Mutating a nanobody against a fibronectin type III domain

An arginine on a target loop marks this site, meeting aspartates and aromatic side chains of the starting binder beside a hydrophobic patch of strands. The target is a fibronectin type III domain-containing protein from Streptosporangiales, possibly just one domain of it, and the binder is a nanobody. Nothing here is measured: structures and outcomes alike come from prediction.

Target sequence: MTALAPRALKVTADQGALVELRWTLPADARRYPVVLQRSPVKKGEQAITALTQGTTSTRVAGLDPDAGYCFLVGVPLRISESTTVAWSKPTCIRGAVARSAQ

Starting nanobody: QVKLEESGGGLVQAGGSLRLSCAASGSTFDISALGWFRQAPGKEREFVADIWSVGGTKYYADSVKGRFTIYRDNYKNTVYLQMNSLKPEDTAVYYCNALRLSTLRDYWGQGTQVTVSS

In silico complex, binder last:
Amino acid sequence: MTALAPRALKVTADQGALVELRWTLPADARRYPVVLQRSPVKKGEQAITALTQGTTSTRVAGLDPDAGYCFLVGVPLRISESTTVAWSKPTCIRGAVARSAQ
Amino acid sequence: QVKLEESGGGLVQAGGSLRLSCAASGSTFDISALGWFRQAPGKEREFVADIWSVGGTKYYADSVKGRFTIYRDNYKNTVYLQMNSLKPEDTAVYYCNALRLSTLRDYWGQGTQVTVSS
């Protein structure tokens, strides 16, 4: 499971409302979809969204320049009756703390 | 809520072909992937193929690659599985599946029986 997780997730630019992220993918993960999780989200926004297969960077727009955020990137695994996600470690900006990092 | 209705199963001789259909209805607006799993007697349900909304990317289990083709009719909200060069080991109940990423929830159809005789 963790062998497929994206690695080295980092923020490569933070322009307030726009953030650029970059990560690496294990070789075996390149054939799977990539998903992005962002927190917090506003009512009506989706916390988890799909990215193009094999993607190693993305831009996240529409952020509040004064708010903190945490990001994870993952690979959804379609093995049996329930889908699970192999998640990266979280990366946060502007003082946010990931809840799962207790 | 997502409702999935499969059709197209049946009995076919080895080497033959079948096309399965799955019509999706309900809250399908934000479904991330549609696809097929199968379950043979005494075995666990296994992934066969799916197609993702982003990029229209298709994924196949190794055991069916080159023989099965998944495709979608976006107008009818229907996914199809064209199964060629069928083998007795393809005998299973085939289940349609939908994935909603926003809730990480899978939805399942009732299944359709495919039986491949030698």

Numbering is sequential along each chain, with no antibody scheme. The arginine is target R78, which forms salt bridges with binder D50 and D106. Binder W52, L101 and L104 cover the patch, which includes target V35, I48, A50, P76 and V85. All mutations are in the binder, and each round is compared with the parent sequence, the best design so far.

Round 1 combines Y59H and L104F. Y59 in CDR2 rests on target Y32, P33 and Q53, and L104 in CDR3 on target I48 and V85. Versus the parent sequence, the variant is probably a far weaker binder. No reliable pose emerges, so the smaller ring at 59 and the bulkier side chain at 104 are both suspects.

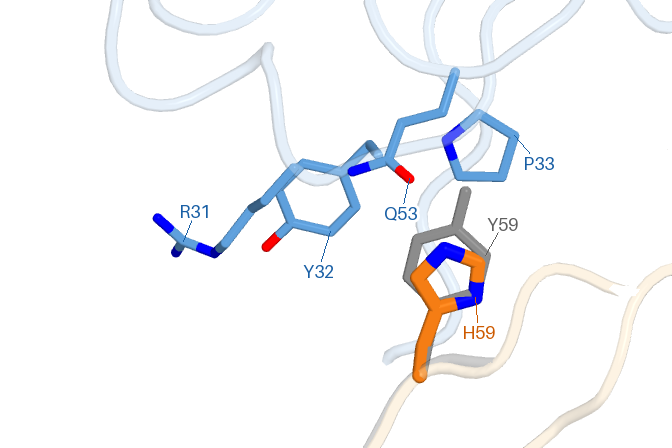
Y59H laid onto the earlier pose near target R31, Y32, P33 and Q53, with the old side chain gray, the new one orange and target residues blue. These views use one predicted model apiece and draw its polar contacts as dashes; the discussion ignores those that don't recur across predictions.

Round 2 makes G55D, at a CDR2 glycine with no stable target contact. This mutation is predicted to strengthen binding. D55 lies against target T52, plausibly extending the interface with a short polar side chain suited to a polar loop. It joins the parent sequence.

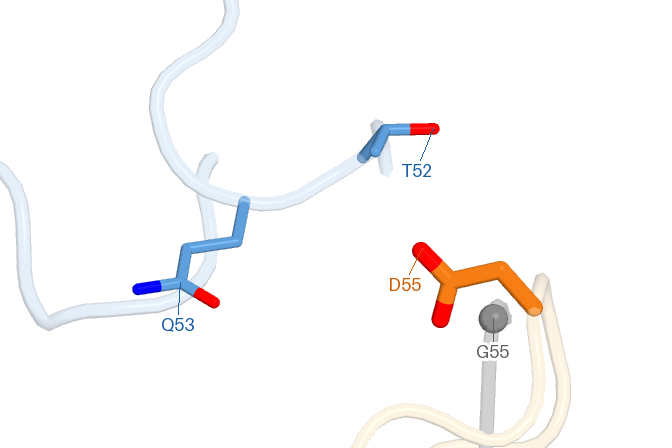
G55D beside target T52 and Q53.

Round 3 pairs Y59Q with L99E. Y59 lies on target Y32, P33 and Q53, and L99 in CDR3 on target R78 and T83. The prediction against the parent sequence: much weaker. The complex cannot be placed with confidence. A glutamate near R78 might seem attractive, but aspartates already serve that charge, and both mutations give up hydrophobic surface.

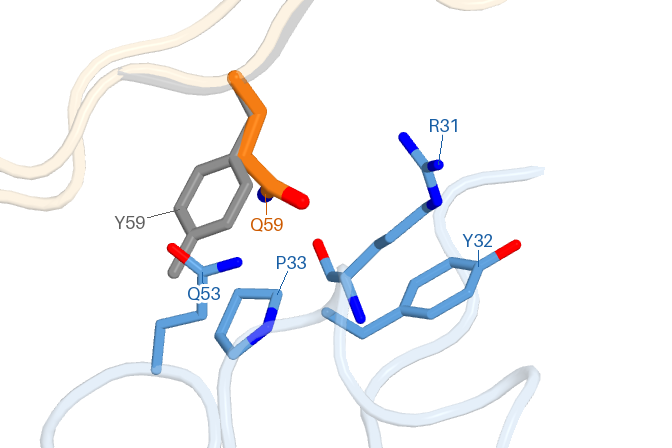
Y59Q laid onto the earlier pose, with target R31, Y32, P33 and Q53.

Round 4 tries T57S and L101I. T57 only grazes target Q53, while L101 covers target V35, I48, T49 and A50. Introduced together, they improve the predicted affinity. S57 settles against Q53, binder D55 gains a hydrogen bond to the Q53 backbone, and I101 keeps just V35 and I48. A closer CDR2 fit may be the reason, though neither mutation is isolated. Both carry forward.

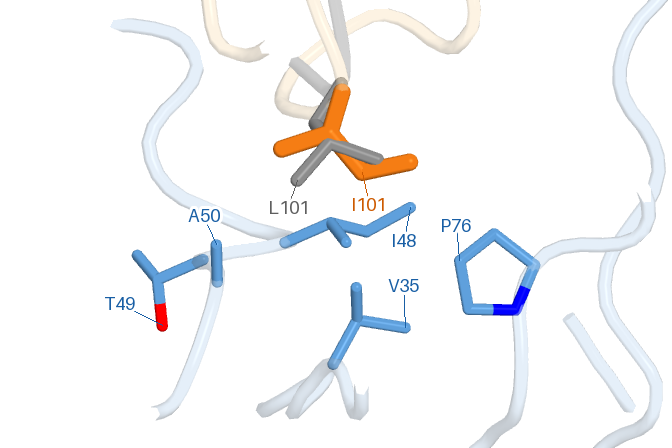
L101I among target V35, I48, T49, A50 and P76.

Round 5 brings T103R and D106Q into CDR3. T103 has no lasting contact; D106 pairs with target R78 and hydrogen-bonds to the side chain and backbone of target T83. This variant is likely a weaker binder than the parent sequence. R103 finds no partner. Q106 hydrogen-bonds to R78, T83 and the backbone of target E81 and S82, but the salt bridge is gone, and binder L104 leaves target V85. Neutral hydrogen bonds seem a poor substitute for the charge pair.

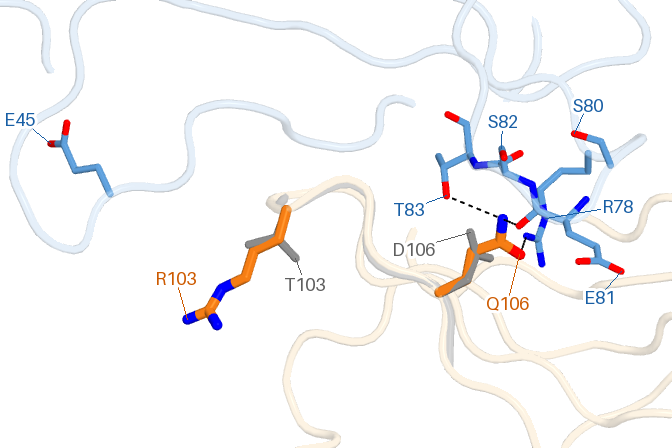
D106Q and T103R, with target R78, E81, S82 and T83.

Round 6 makes L99G, I101V and L104I. L99 touches target R78 and T83, I101 touches V35 and I48, and L104 touches I48 and V85. In the model, the set weakens binding sharply and leaves no trustworthy pose. Shrinking or reshaping these side chains together may leave the hydrophobic patch poorly covered.

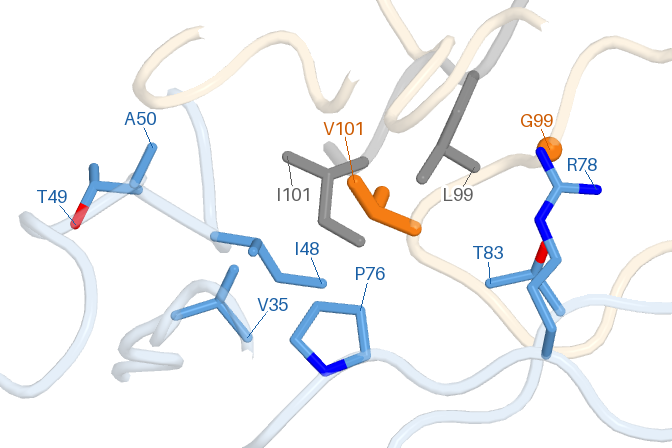
I101V and L99G, with target V35, I48, R78 and T83.

Round 7 is the reversion D55G. D55 sits on target T52 and hydrogen-bonds to the Q53 backbone. Expected binding relative to the parent sequence: weaker. Glycine merely brushes T52, and a new contact from binder V54 to T52 evidently does not compensate. This agrees with round 2, and D55 stays.

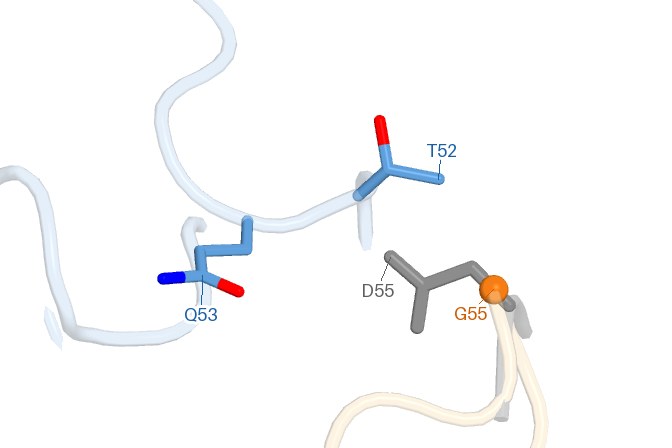
D55G beside target T52 and Q53.

Round 8 combines W52F, D55G and I101L. W52 in CDR2 lies over target P33, A50 and P76, D55 meets T52 and Q53, and I101 meets V35 and I48. With these mutations, computed affinity is severely compromised, and the pose is uncertain. D55G is already unfavorable alone, and the smaller ring at 52 may add to the loss.

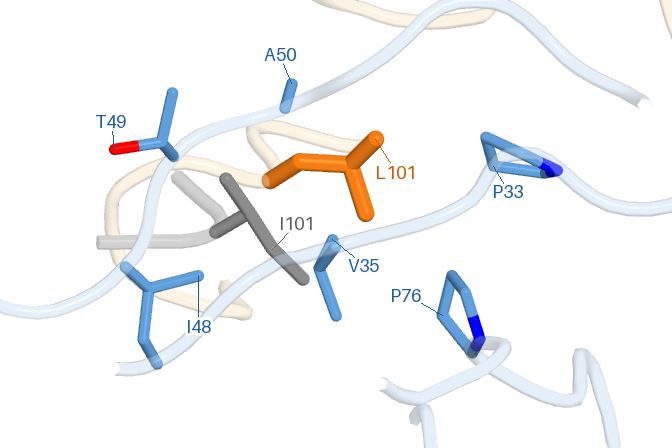
I101L with target V35, I48, A50 and their neighbors.

Round 9 turns to CDR1 with F29S and S32F. Neither original residue holds a contact with the target. Compared with the parent sequence, the variant probably binds far more weakly. S29 stays clear, while F32 reaches target V35 and A50. Binder W52 loses A50, D55 loses its hydrogen bond, and binder R45 trades a salt bridge with target E81 for a backbone hydrogen bond. The new ring may be displacing its neighbors.

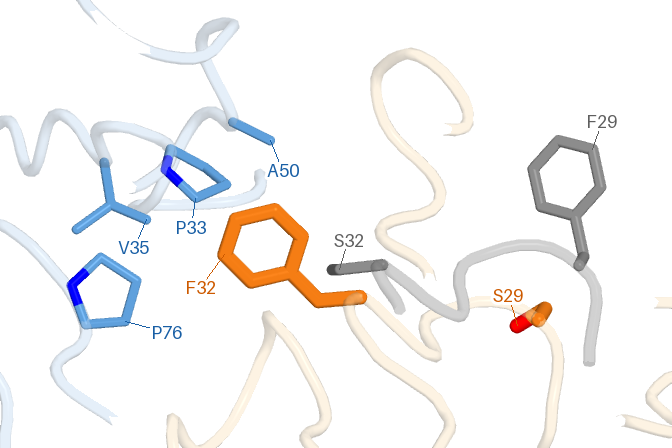
S32F and F29S, with target P33, V35, A50 and P76.

Round 10 pairs S32F with K58T, again at residues without steady contacts. The pair is predicted to weaken binding greatly. T58 remains off the target. F32 lands on target V35 while binder I101 loses it, which suggests competition for the same surface.

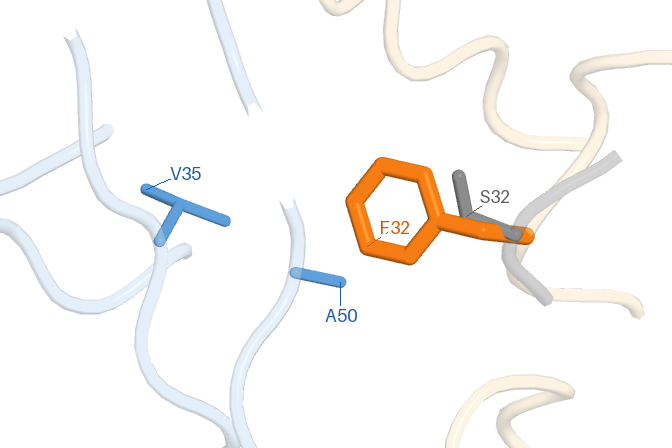
S32F near target V35 and A50.

Round 11 makes W52I, T103N and L104N. W52 covers target P33, A50 and P76, T103 has no regular partner, and L104 covers I48 and V85. Modelled binding versus the parent sequence: far weaker, with no dependable pose. Removing a broad ring and putting an amide against nonpolar strands are both plausible causes.

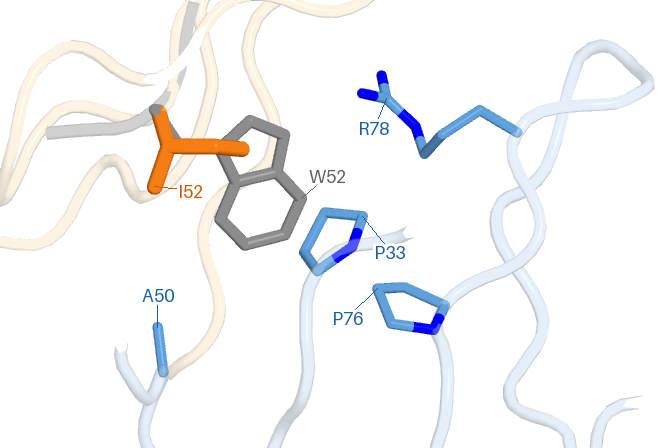
W52I laid onto the earlier pose, with target P33, A50, P76 and R78.

Round 12 tests I101R, S102Y and D106N. I101 rests on target V35 and I48, S102 skims I48, and D106 holds R78 and T83. Together they give a greatly reduced predicted affinity and no settled pose. The variant puts a charge on the hydrophobic patch, adds bulk beside it and neutralizes a partner of R78; any of these could be responsible.

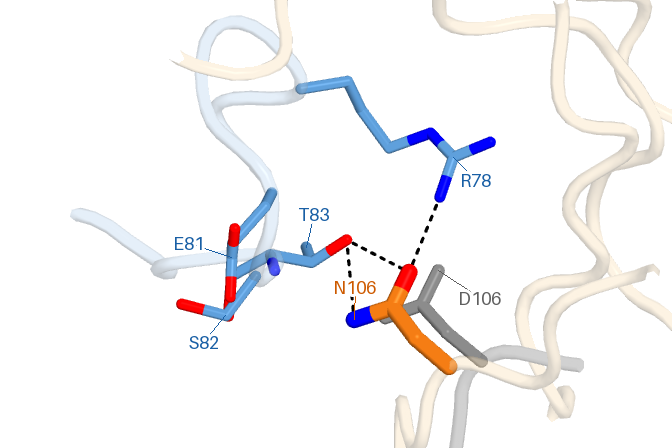
D106N with target R78, E81, S82 and T83.

Round 13 takes S32F alone, replacing the serine that has no stable contact. Against the parent sequence, this is probably a much weaker binder. F32 only just reaches target A50, binder I101 shifts from target V35 to A50, and the R45 salt bridge to target E81 disappears. In this background the ring is harmful by itself, perhaps because it fits poorly with I101.

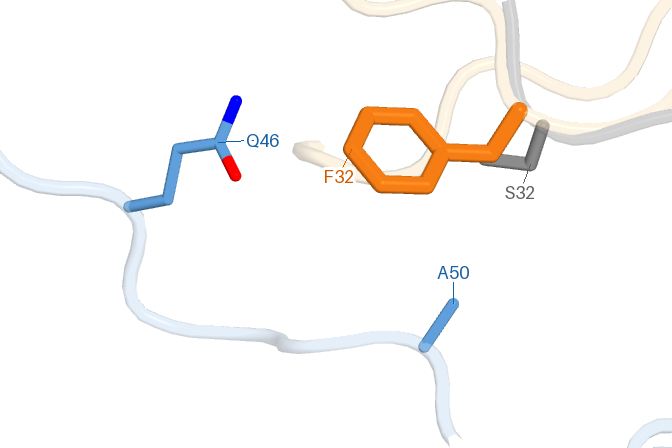
S32F near target Q46 and A50.

Round 14 is W52S, at the tryptophan spanning target P33, A50 and P76. This single mutation is expected to weaken binding drastically. No convincing pose remains. Prolines stack well against a flat aromatic face, which serine cannot supply.

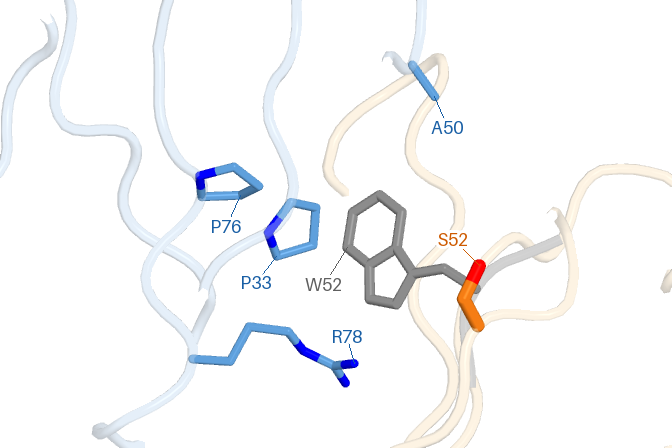
W52S with target P33, A50, P76 and R78.

Round 15 combines W52F, at the same tryptophan, with S57N, at the serine touching target Q53. The forecast versus the parent sequence: far weaker. The pose is again unresolved. Phenylalanine may be too small to span the prolines, although N57 could also contribute.

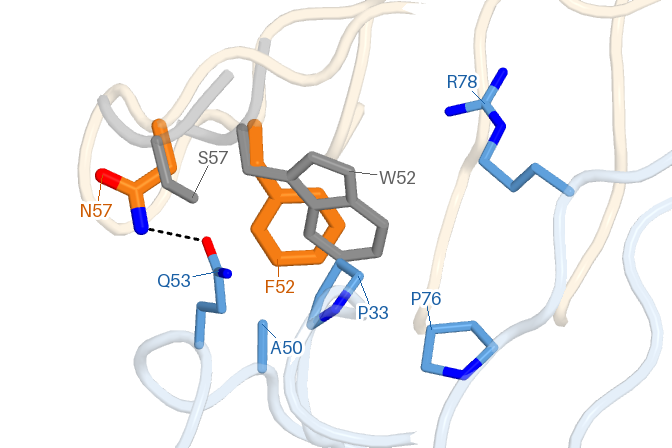
W52F and S57N, with target P33, A50, Q53 and P76.

Round 16 brings together F29S, S32F and I101L. F29 and S32 have no steady partners, and I101 sits on target V35 and I48. Introduced into the binder, the trio gives a higher predicted affinity. F32 now covers target P33, V35 and A50, L101 takes I48 and A50, and S29 stays away. Only I101L separates this from round 9, so leucine apparently accommodates the ring where the beta-branched isoleucine does not. The R45 salt bridge is lost here too, so its loss alone cannot explain the earlier S32F results. All three mutations carry forward.

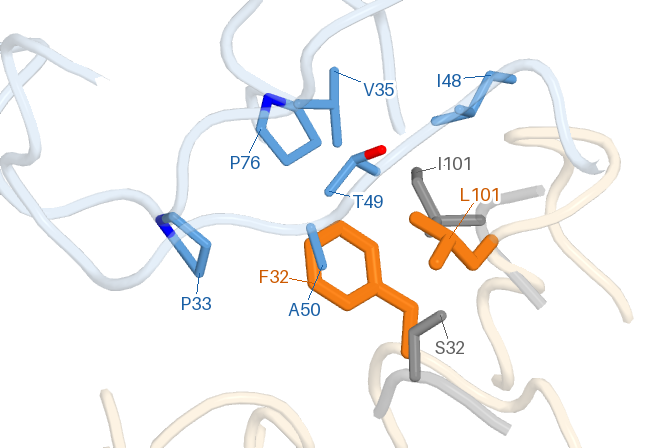
I101L and S32F, with target P33, V35, I48 and A50.

Round 17 makes F32Y, at the ring lying on target P33, V35 and A50. The variant is likely to bind far more weakly than the parent sequence. Binder Y32 keeps V35 and A50 and hydrogen-bonds to the target V34 backbone, but both it and binder V54 lose P33. Accommodating the hydroxyl may cost more in packing than the bond returns.

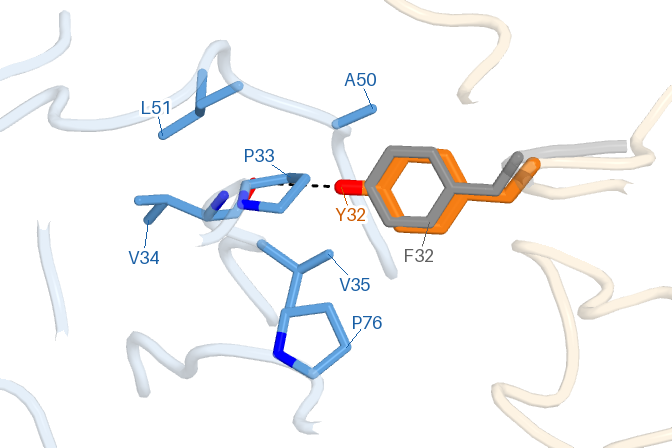
F32Y with target P33, V34, V35 and A50.

Round 18 pairs T28V with W52F. T28 has no consistent contact, and W52 now touches target P33, P76 and R78. The pair is computed to weaken binding substantially. V28 stays off the target, while F52 keeps the prolines but loses R78. The shorter reach is the likelier cause, though T28V is not tested separately.

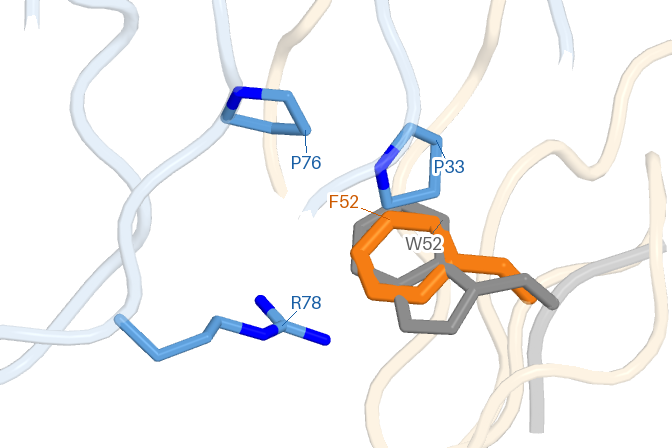
W52F with target P33, P76 and R78.

Round 19 is L99R, at the leucine resting on target T83. Predicted binding against the parent sequence: much weaker, without a credible pose. A long positive side chain so near target R78 would plausibly bring both crowding and repulsion.

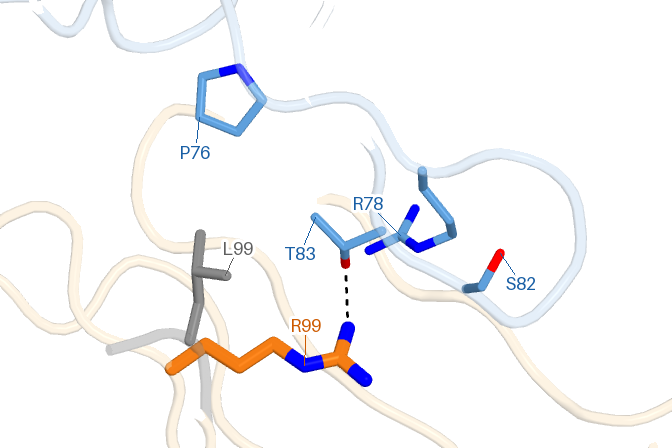
L99R with target P76, R78, S82 and T83.

The best design is that of round 16, with a confidently modelled interface and far stronger predicted binding than the start. It carries F29S, S32F, G55D and T57S, with leucine restored at 101.

Final nanobody: QVKLEESGGGLVQAGGSLRLSCAASGSTSDIFALGWFRQAPGKEREFVADIWSVDGSKYYADSVKGRFTIYRDNYKNTVYLQMNSLKPEDTAVYYCNALRLSTLRDYWGQGTQVTVSS

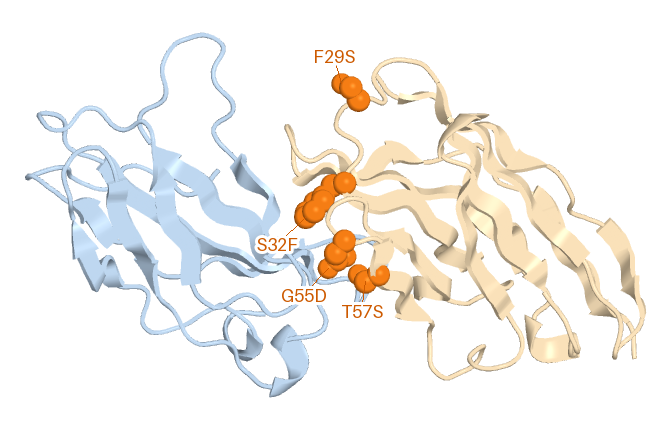
The final complex, with the target pale blue, the binder pale orange and side chains that differ from the start as orange spheres.

The predictions favor a binder that surrounds target R78 with acidic and aromatic side chains. D50 and D106 supply the salt bridges, N97 a hydrogen bond, and F37, F47 and W52 the packing, although D50, N97, F37 and F47 are never varied. Tryptophan is preferred at 52, where it also spans target P33 and P76. At the polar edge, D55 is favored against target T52 and Q53.

The hydrophobic strands appear to want closely fitted nonpolar partners: F32 over target V35 and A50, accompanied by L101 on I48 and A50, with L104 on V35, I48, V85 and W87. L99 against target T83 and Y59 near the target R31 loop are worth keeping, though Y59 and L104 are changed only in combinations. The predictions argue against a smaller residue at 52, glycine at 55, a charge at 99, a neutral amide at 106, tyrosine at 32, and F32 alongside isoleucine at 101.